User: The target is S-adenosylmethionine decarboxylase proenzyme from bacteria. What site does this minibinder address?

Target sequence: MRALGRHLLCEYHGCDRELLNRPEAIRTHLLAAVTKAGATPVQDMVHAFSPHGVTGVVVIEESHFSIHTWPEYGYAAVDLFTCGETVDPWIAFEHLSRELRAASHSVIEMRRGLLPAPDGKLPHKPVV

Starting binder: SPYKKRREEFKKVFEKALEVYEKLLKKGKITQEQFDEQKSAVDFDYQTAAAISYYFEALDKAN

Modelled complex:
Amino acid sequence: MRALGRHLLCEYHGCDRELLNRPEAIRTHLLAAVTKAGATPVQDMVHAFSPHGVTGVVVIEESHFSIHTWPEYGYAAVDLFTCGETVDPWIAFEHLSRELRAASHSVIEMRRGLLPAPDGKLPHKPVV
Amino acid sequence: SPYKKRREEFKKVFEKALEVYEKLLKKGKITQEQFDEQKSAVDFDYQTAAAISYYFEALDKAN
Repeated sequence: MRALGRHLLCEYHGCDRELLNRPEAIRTHLLAAVTKAGATPVQDMVHAFSPHGVTGVVVIEESHFSIHTWPEYGYAAVDLFTCGETVDPWIAFEHLSRELRAASHSVIEMRRGLLPAPDGKLPHKPVV
Repeated sequence: SPYKKRREEFKKVFEKALEVYEKLLKKGKITQEQFDEQKSAVDFDYQTAAAISYYFEALDKAN
């Protein structure tokens, strides 16, 4: 029997553009989001792109949180994938909304069943 | 192009994330089923990030 995954796909608009282009700030906020959601990071990775933009990933044993920023559009895409019941990705979502100073956001929660599929419905690989 | 280079660099970042999960699997910290779940989620994250980069590239070219 396998635990179902929870996947929050978060879009943040009107964010603080200078903050979105600061790799260490992004790392700090993503790590805090992980901790507040009730998880312990295994490893974090941050990559700054030229001329701008940041990707951050935090690996957790049964989860990963990631952020991709486009400062030129004031936009961030965040993936909060968790398995099990001890990590609450909605706490991470709200934390990042505040810290990135998003003017607006949208979020979709996907519940993912893995093999064996309990109801025969498998998530398609979505293009967002 | 800066969009294409960014997509190539996304791939490298996600490959590093998968290496961390491979180490966790080797150490017995996660099961094969848990690894497969994380690999699927990381691949989805990569595909989504790449799609957004393609979208912004198309917008830039249209303007």

Model: The binder lays two helices across the target's β-sheet and neighboring loops. The target offers an aromatic patch (F49, W70, Y73, Y75), a polar center (H7, H64, S66, H68, D79), and an acidic loop (E61, E62) near F81. None of these binders has been made or assayed, so all structures and outcomes are computed.

User: What does K29H+E37Y do in the first round?

Model: It is predicted to be neutral, so the start remains the running best. H29, in the binder's loop, gains a hydrogen bond to target E61, and Y37 in helix 2 meets target C83 and R112. Binder Q38 leaves target F81, possibly offsetting these gains.

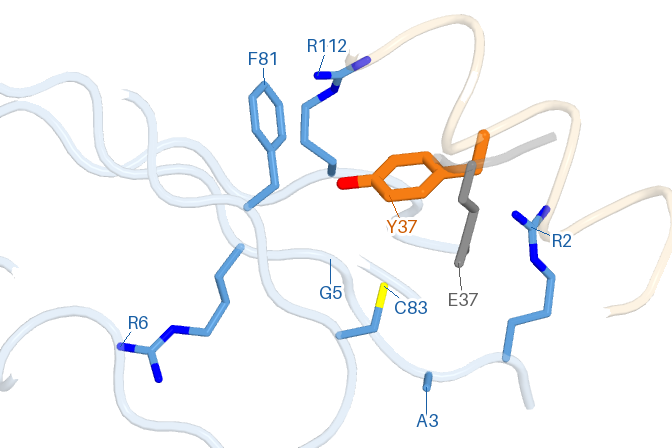
E37Y near target C83 and R112, with the old side chain gray, the new one orange and target residues blue. These views use one predicted model apiece and draw its polar contacts as dashes; some don't hold up in repeat predictions, and the text doesn't count them.

User: What about R6V+E9L in helix 1?

Model: Predicted affinity falls. Valine keeps arginine's contact with target F49 but loses W70 and a hydrogen bond to the T69 backbone. Leucine rests against target H47 without glutamate's hydrogen bond. Either substitution could be responsible.

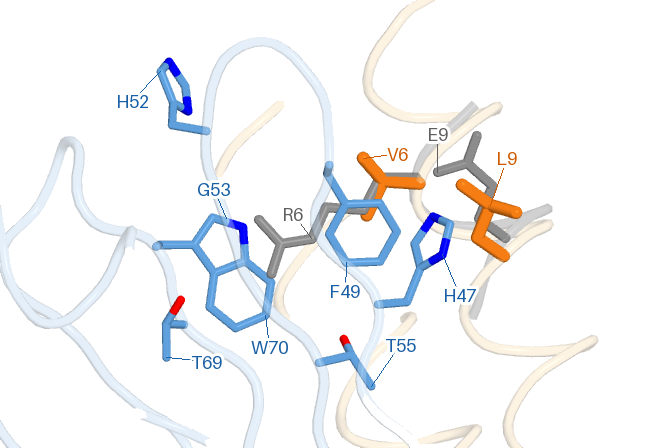
R6V+E9L with target H47, F49, T69 and W70.

User: And Q38H+V42L in helix 2?

Model: Predicted affinity rises, making this the running best. Histidine moves a hydrogen bond from the backbone of target E62 to that of E61, while staying against E62 and S63. Leucine settles onto target H64, which the shorter valine only grazes. The fit here is plausibly snugger, though the credit cannot be divided.

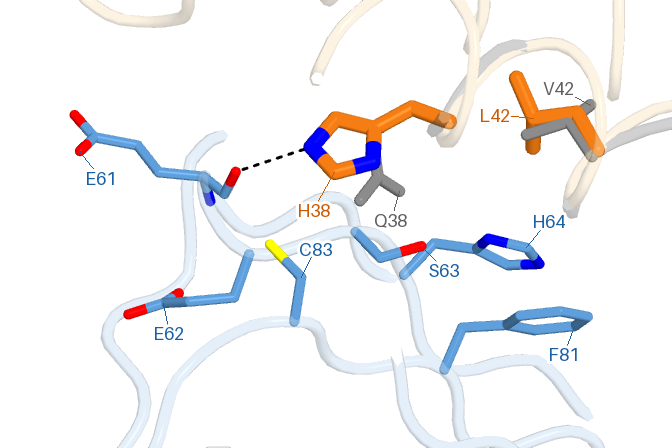
Q38H+V42L beside target E61, E62, S63 and H64.

User: With that pair carried forward, how does F14N+A17W fare?

Model: It is expected to reduce affinity. Tryptophan extends helix 1's reach from target M45 to T55, G56 and V57, but asparagine gives up phenylalanine's contact with target H68. Binder V20 also loses target V59, and binder Y21 loses target S63, suggesting that the bulky ring displaces its neighbors.

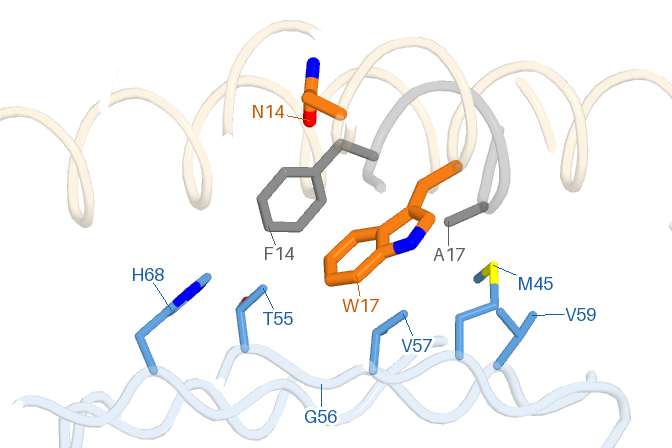
F14N+A17W with target M45, T55, V57 and H68.

User: What happens with A41T+D45R?

Model: Predicted affinity falls sharply. Binder D45 hydrogen-bonds to target H64, S66 and H68, despite sitting near the like-charged D79. Arginine removes that repulsion but loses the S66 and H68 bonds, and may be too long for this spot. Threonine adds contact with target H64 and a hydrogen bond to R112, without rescuing the pair.

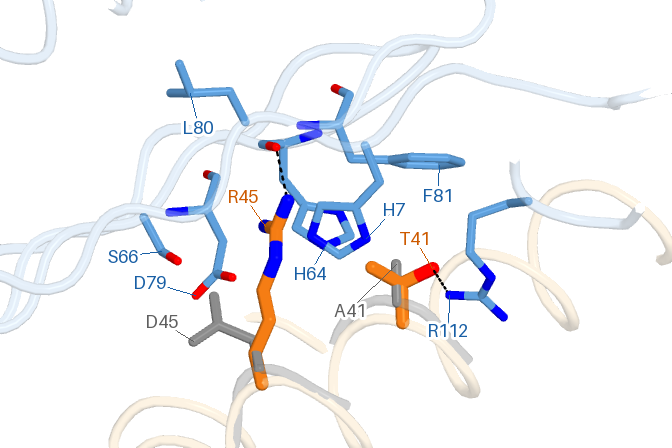
A41T+D45R among target H64, D79, F81 and R112.

User: How about R6F+I52Y?

Model: This variant is much less likely to bind, by the model. Phenylalanine retains target F49 but loses W70 and T69. Tyrosine in helix 2 adds hydrogen bonds to target E11 and Y75, yet binder F10 comes away from target W70. Two new rings may crowd the aromatic patch.

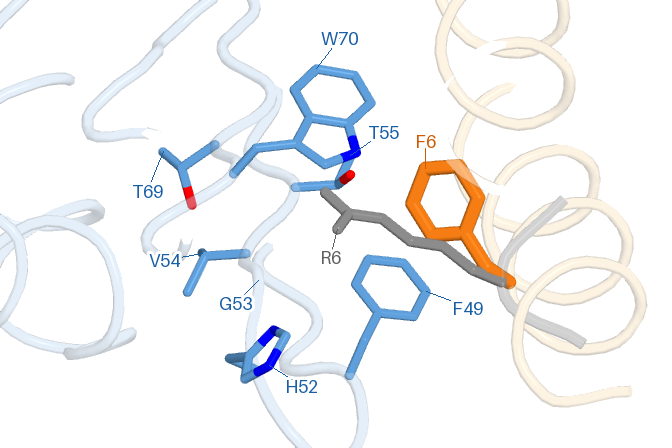
R6F near target F49, T69 and W70.

User: What does E33D+F56L give?

Model: Predicted affinity is lower. Binder F56, late in helix 2, lies against target W70, Y73 and Y75, and leucine misses Y75. Position 33 hardly engages the target in either form, so the lost ring is the likelier cause.

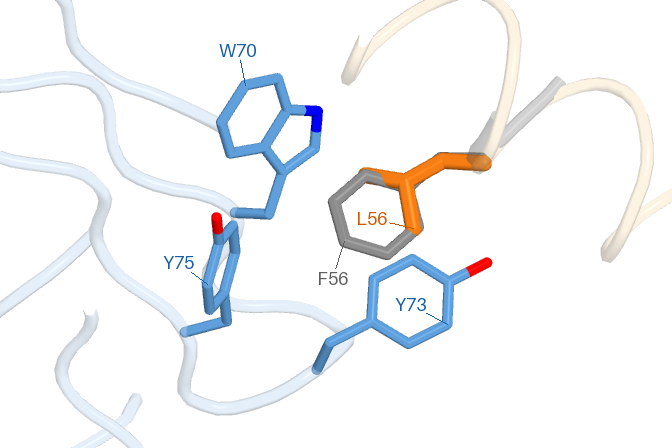
F56L against target W70, Y73 and Y75.

User: And F14N+L42I?

Model: The pair is predicted to be strongly deleterious. Asparagine again finds no stable partner. Isoleucine still touches target H64, but binder D45 loses its hydrogen bond to that histidine. A polar residue at 14 and β-branching at 42 might both disturb how the helices sit.

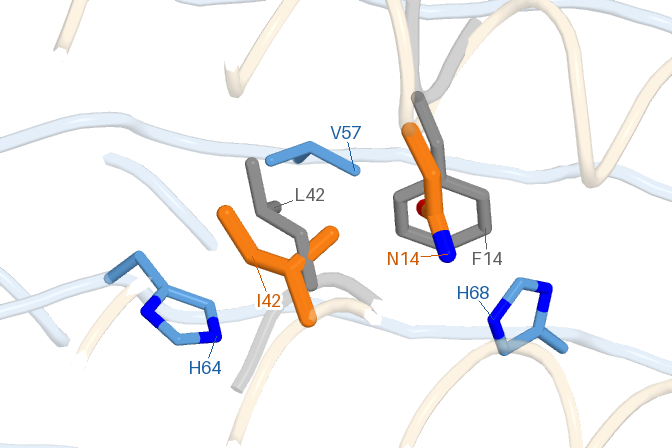
F14N+L42I with target V57, H64 and H68.

User: What is the effect of R6Q+K16Q?

Model: Predicted affinity is about the same, and neither substitution is kept. Binder Q6 loses the bond to target T69 but, unlike valine or phenylalanine, holds both F49 and W70. Reaching W70 may therefore matter more than that bond or the charge. Position 16 only skims target M45 either way.

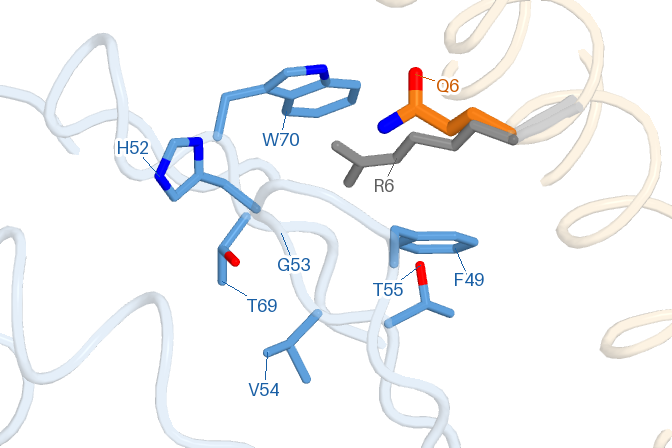
R6Q beside target F49, T69 and W70.

User: How does V13L+S40T compare with the running best?

Model: It is expected to leave affinity essentially unchanged, and is set aside. Leucine in helix 1 adds target T55 to its contact with H47, while threonine in helix 2 loses serine's hydrogen bond to target R112. Gain and loss may cancel.

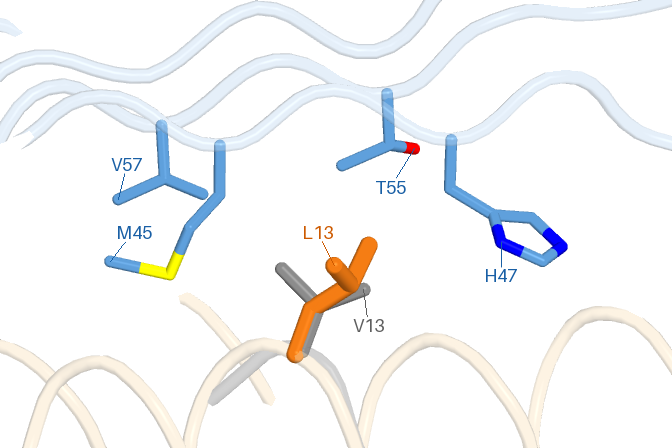
V13L near target H47 and T55.

User: What about L24G+H38D?

Model: Predicted affinity falls. Glycine removes the side chain resting on target V42 and tends to destabilize helices. Aspartate gives up histidine's hydrogen bond and close packing at the target's E61 and E62 loop, where its negative charge is probably repelled.

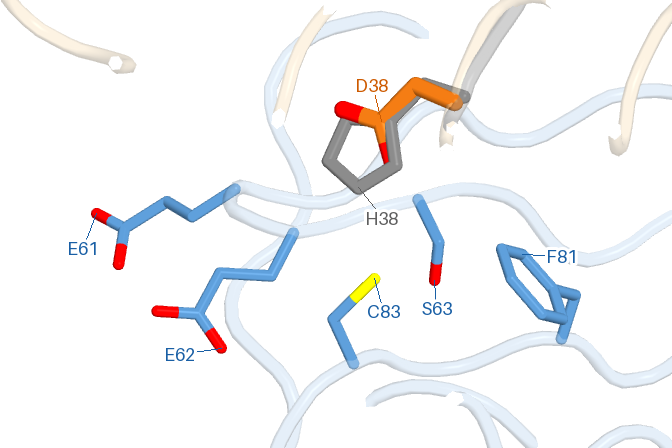
H38D with target E61, E62 and S63.

User: And R6V+F56I?

Model: This design is less likely to bind, by the model. Valine again loses target W70 and T69, and isoleucine, like leucine earlier, misses target Y75. Both helices cover less of the aromatic patch, a plausible reason for the decline.

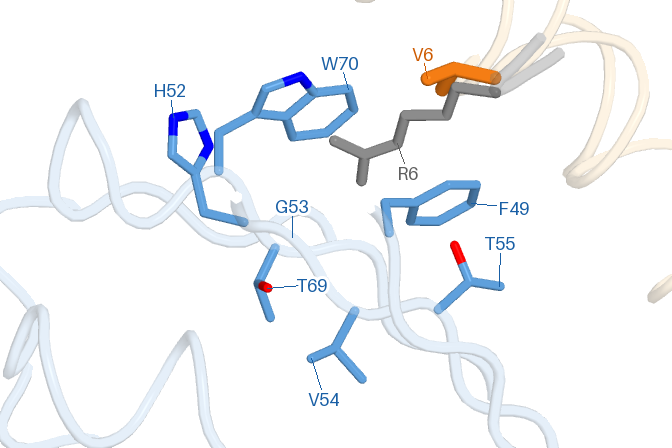
R6V near target F49, T69 and W70.

User: What comes of P2A+D45Q?

Model: Predicted affinity is far lower. Glutamine touches target H7 and D79 and still hydrogen-bonds to H64, but no longer to S66 or H68. Burying a poorly satisfied amide could be costly. Binder P2 is marginal to the interface, although replacing it could affect the start of helix 1.

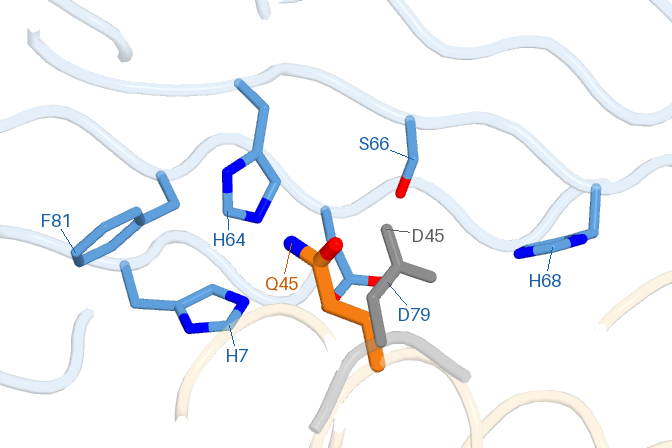
D45Q among target H7, H64, S66, H68 and D79.

User: How does D45Y+S53Y do?

Model: It is expected to reduce affinity greatly. Binder Y45 hydrogen-bonds to target S66 and H68, and binder Y53 leans on target W70. However, binder R6 and F10 both lose W70, and F10 also leaves target F49. The large rings may push helix 1 off that patch.

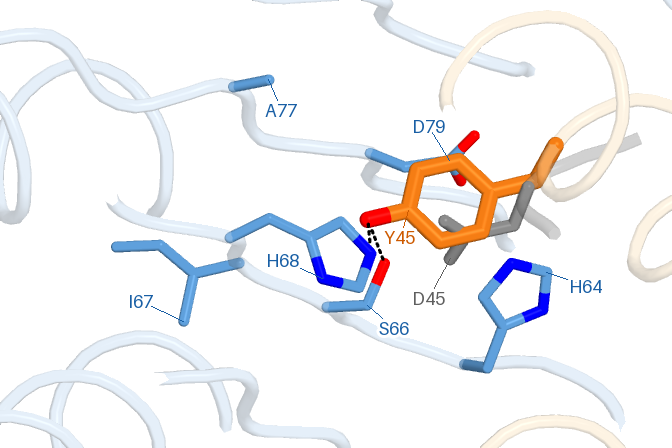
D45Y with target S66, H68 and D79.

User: What about F14L+E37M?

Model: The pair is predicted to be beneficial and joins the running best. Methionine nestles against target L4 and F81, nonpolar partners that should suit it better than glutamate. Leucine loses target H68, as asparagine does, and only brushes V57. That H68 contact thus seems dispensable, while nonpolar character at 14 may help support the binder's fold.

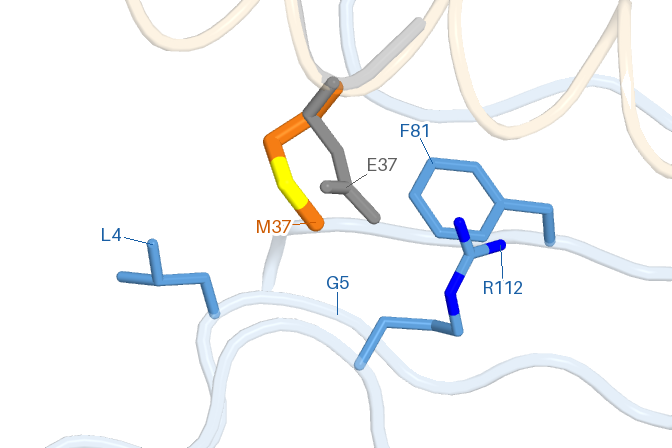
E37M beside target L4, F81 and R112.

User: On that background, what does Y21K+D45Y do?

Model: Predicted affinity falls. Lysine in helix 1 preserves the contact with target V59 and the hydrogen bonds to the I60 and S63 backbone. Binder Y45 trades aspartate's hydrogen-bond network for the backbone of target H68, and binder F10 again loses target W70. Bulk at 45 is a reasonable suspect, though lysine may contribute.

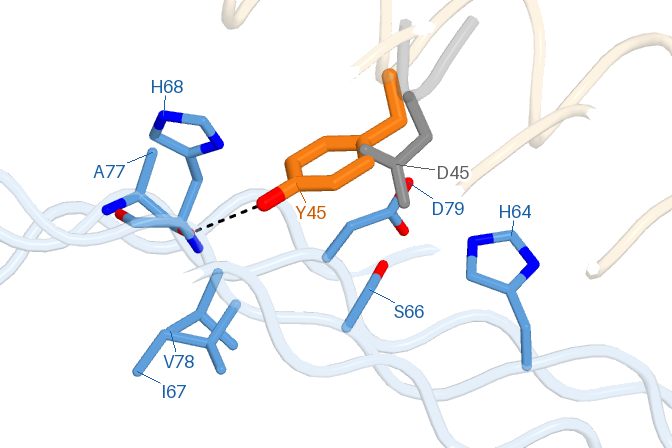
D45Y near target H64, S66, H68 and D79.

User: And F10T+D45I?

Model: Predicted affinity is higher, so both substitutions are carried forward. Isoleucine forgoes aspartate's hydrogen bonds and sits against target H7 and D79. It may relieve charge repulsion without the length or polar groups of arginine, glutamine and tyrosine. Threonine gives up phenylalanine's packing with target F49 and W70, so its own contacts explain no gain, and neither substitution is tested alone.

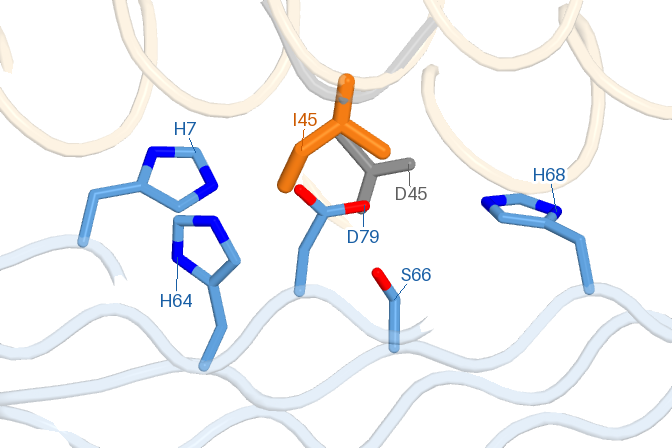
D45I with target H7, H64, S66, H68 and D79.

User: What does K16L+F56K change?

Model: It is predicted to be neutral, and the running best stands. Lysine loses target Y75 but lies along W70 and Y73 and forms a salt bridge with E72, perhaps a compensation that leucine and isoleucine cannot offer. Position 16 still scarcely reaches target M45.

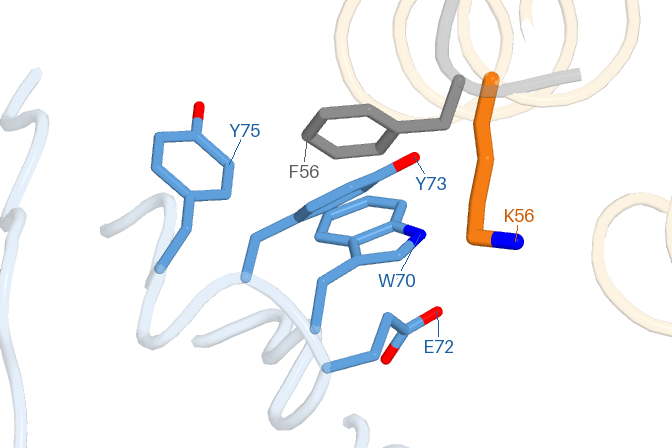
K56 replacing F56 (F56K) near target W70, E72, Y73 and Y75.

User: Which design is best overall?

Model: It is the one carrying F10T+F14L+E37M+Q38H+V42L+D45I. Its predicted affinity is far higher than the start's, and its interface is modelled with confidence.

Final binder: SPYKKRREETKKVLEKALEVYEKLLKKGKITQEQFDMHKSALDFIYQTAAAISYYFEALDKAN

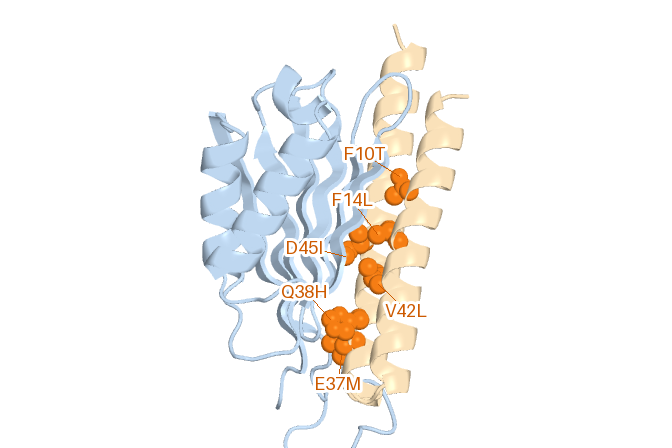
The final complex, with the target pale blue, the binder pale orange and side chains that differ from the start as orange spheres.

User: What does this target want from a binder?

Model: The predictions favor a largely nonpolar helix 2 across the sheet: binder M37 on target L4 and F81, L42 on target H64, and a compact, uncharged I45 against target H7 and D79. Beside them, binder H38 hydrogen-bonds to the acidic loop's backbone, and binder Y21 to the neighboring strands. Binder F44, never varied, covers target H7, L9 and M110.

At the aromatic patch, they favor a long side chain such as arginine or glutamine at binder position 6, spanning target F49 and W70, with isoleucine at 52 and phenylalanine or a salt-bridging lysine at 56. Binder positions 13, 16, 29 and 40 appear tolerant of the changes tried.

Because substitutions come in pairs, each single-position preference is an inference. With that caution, the predictions argue against asparagine at 14, glycine at 24, aspartate at 38, valine or phenylalanine at 6, branched aliphatics at 56, large rings at 17, 52 or 53, and long polar or aromatic side chains at 45.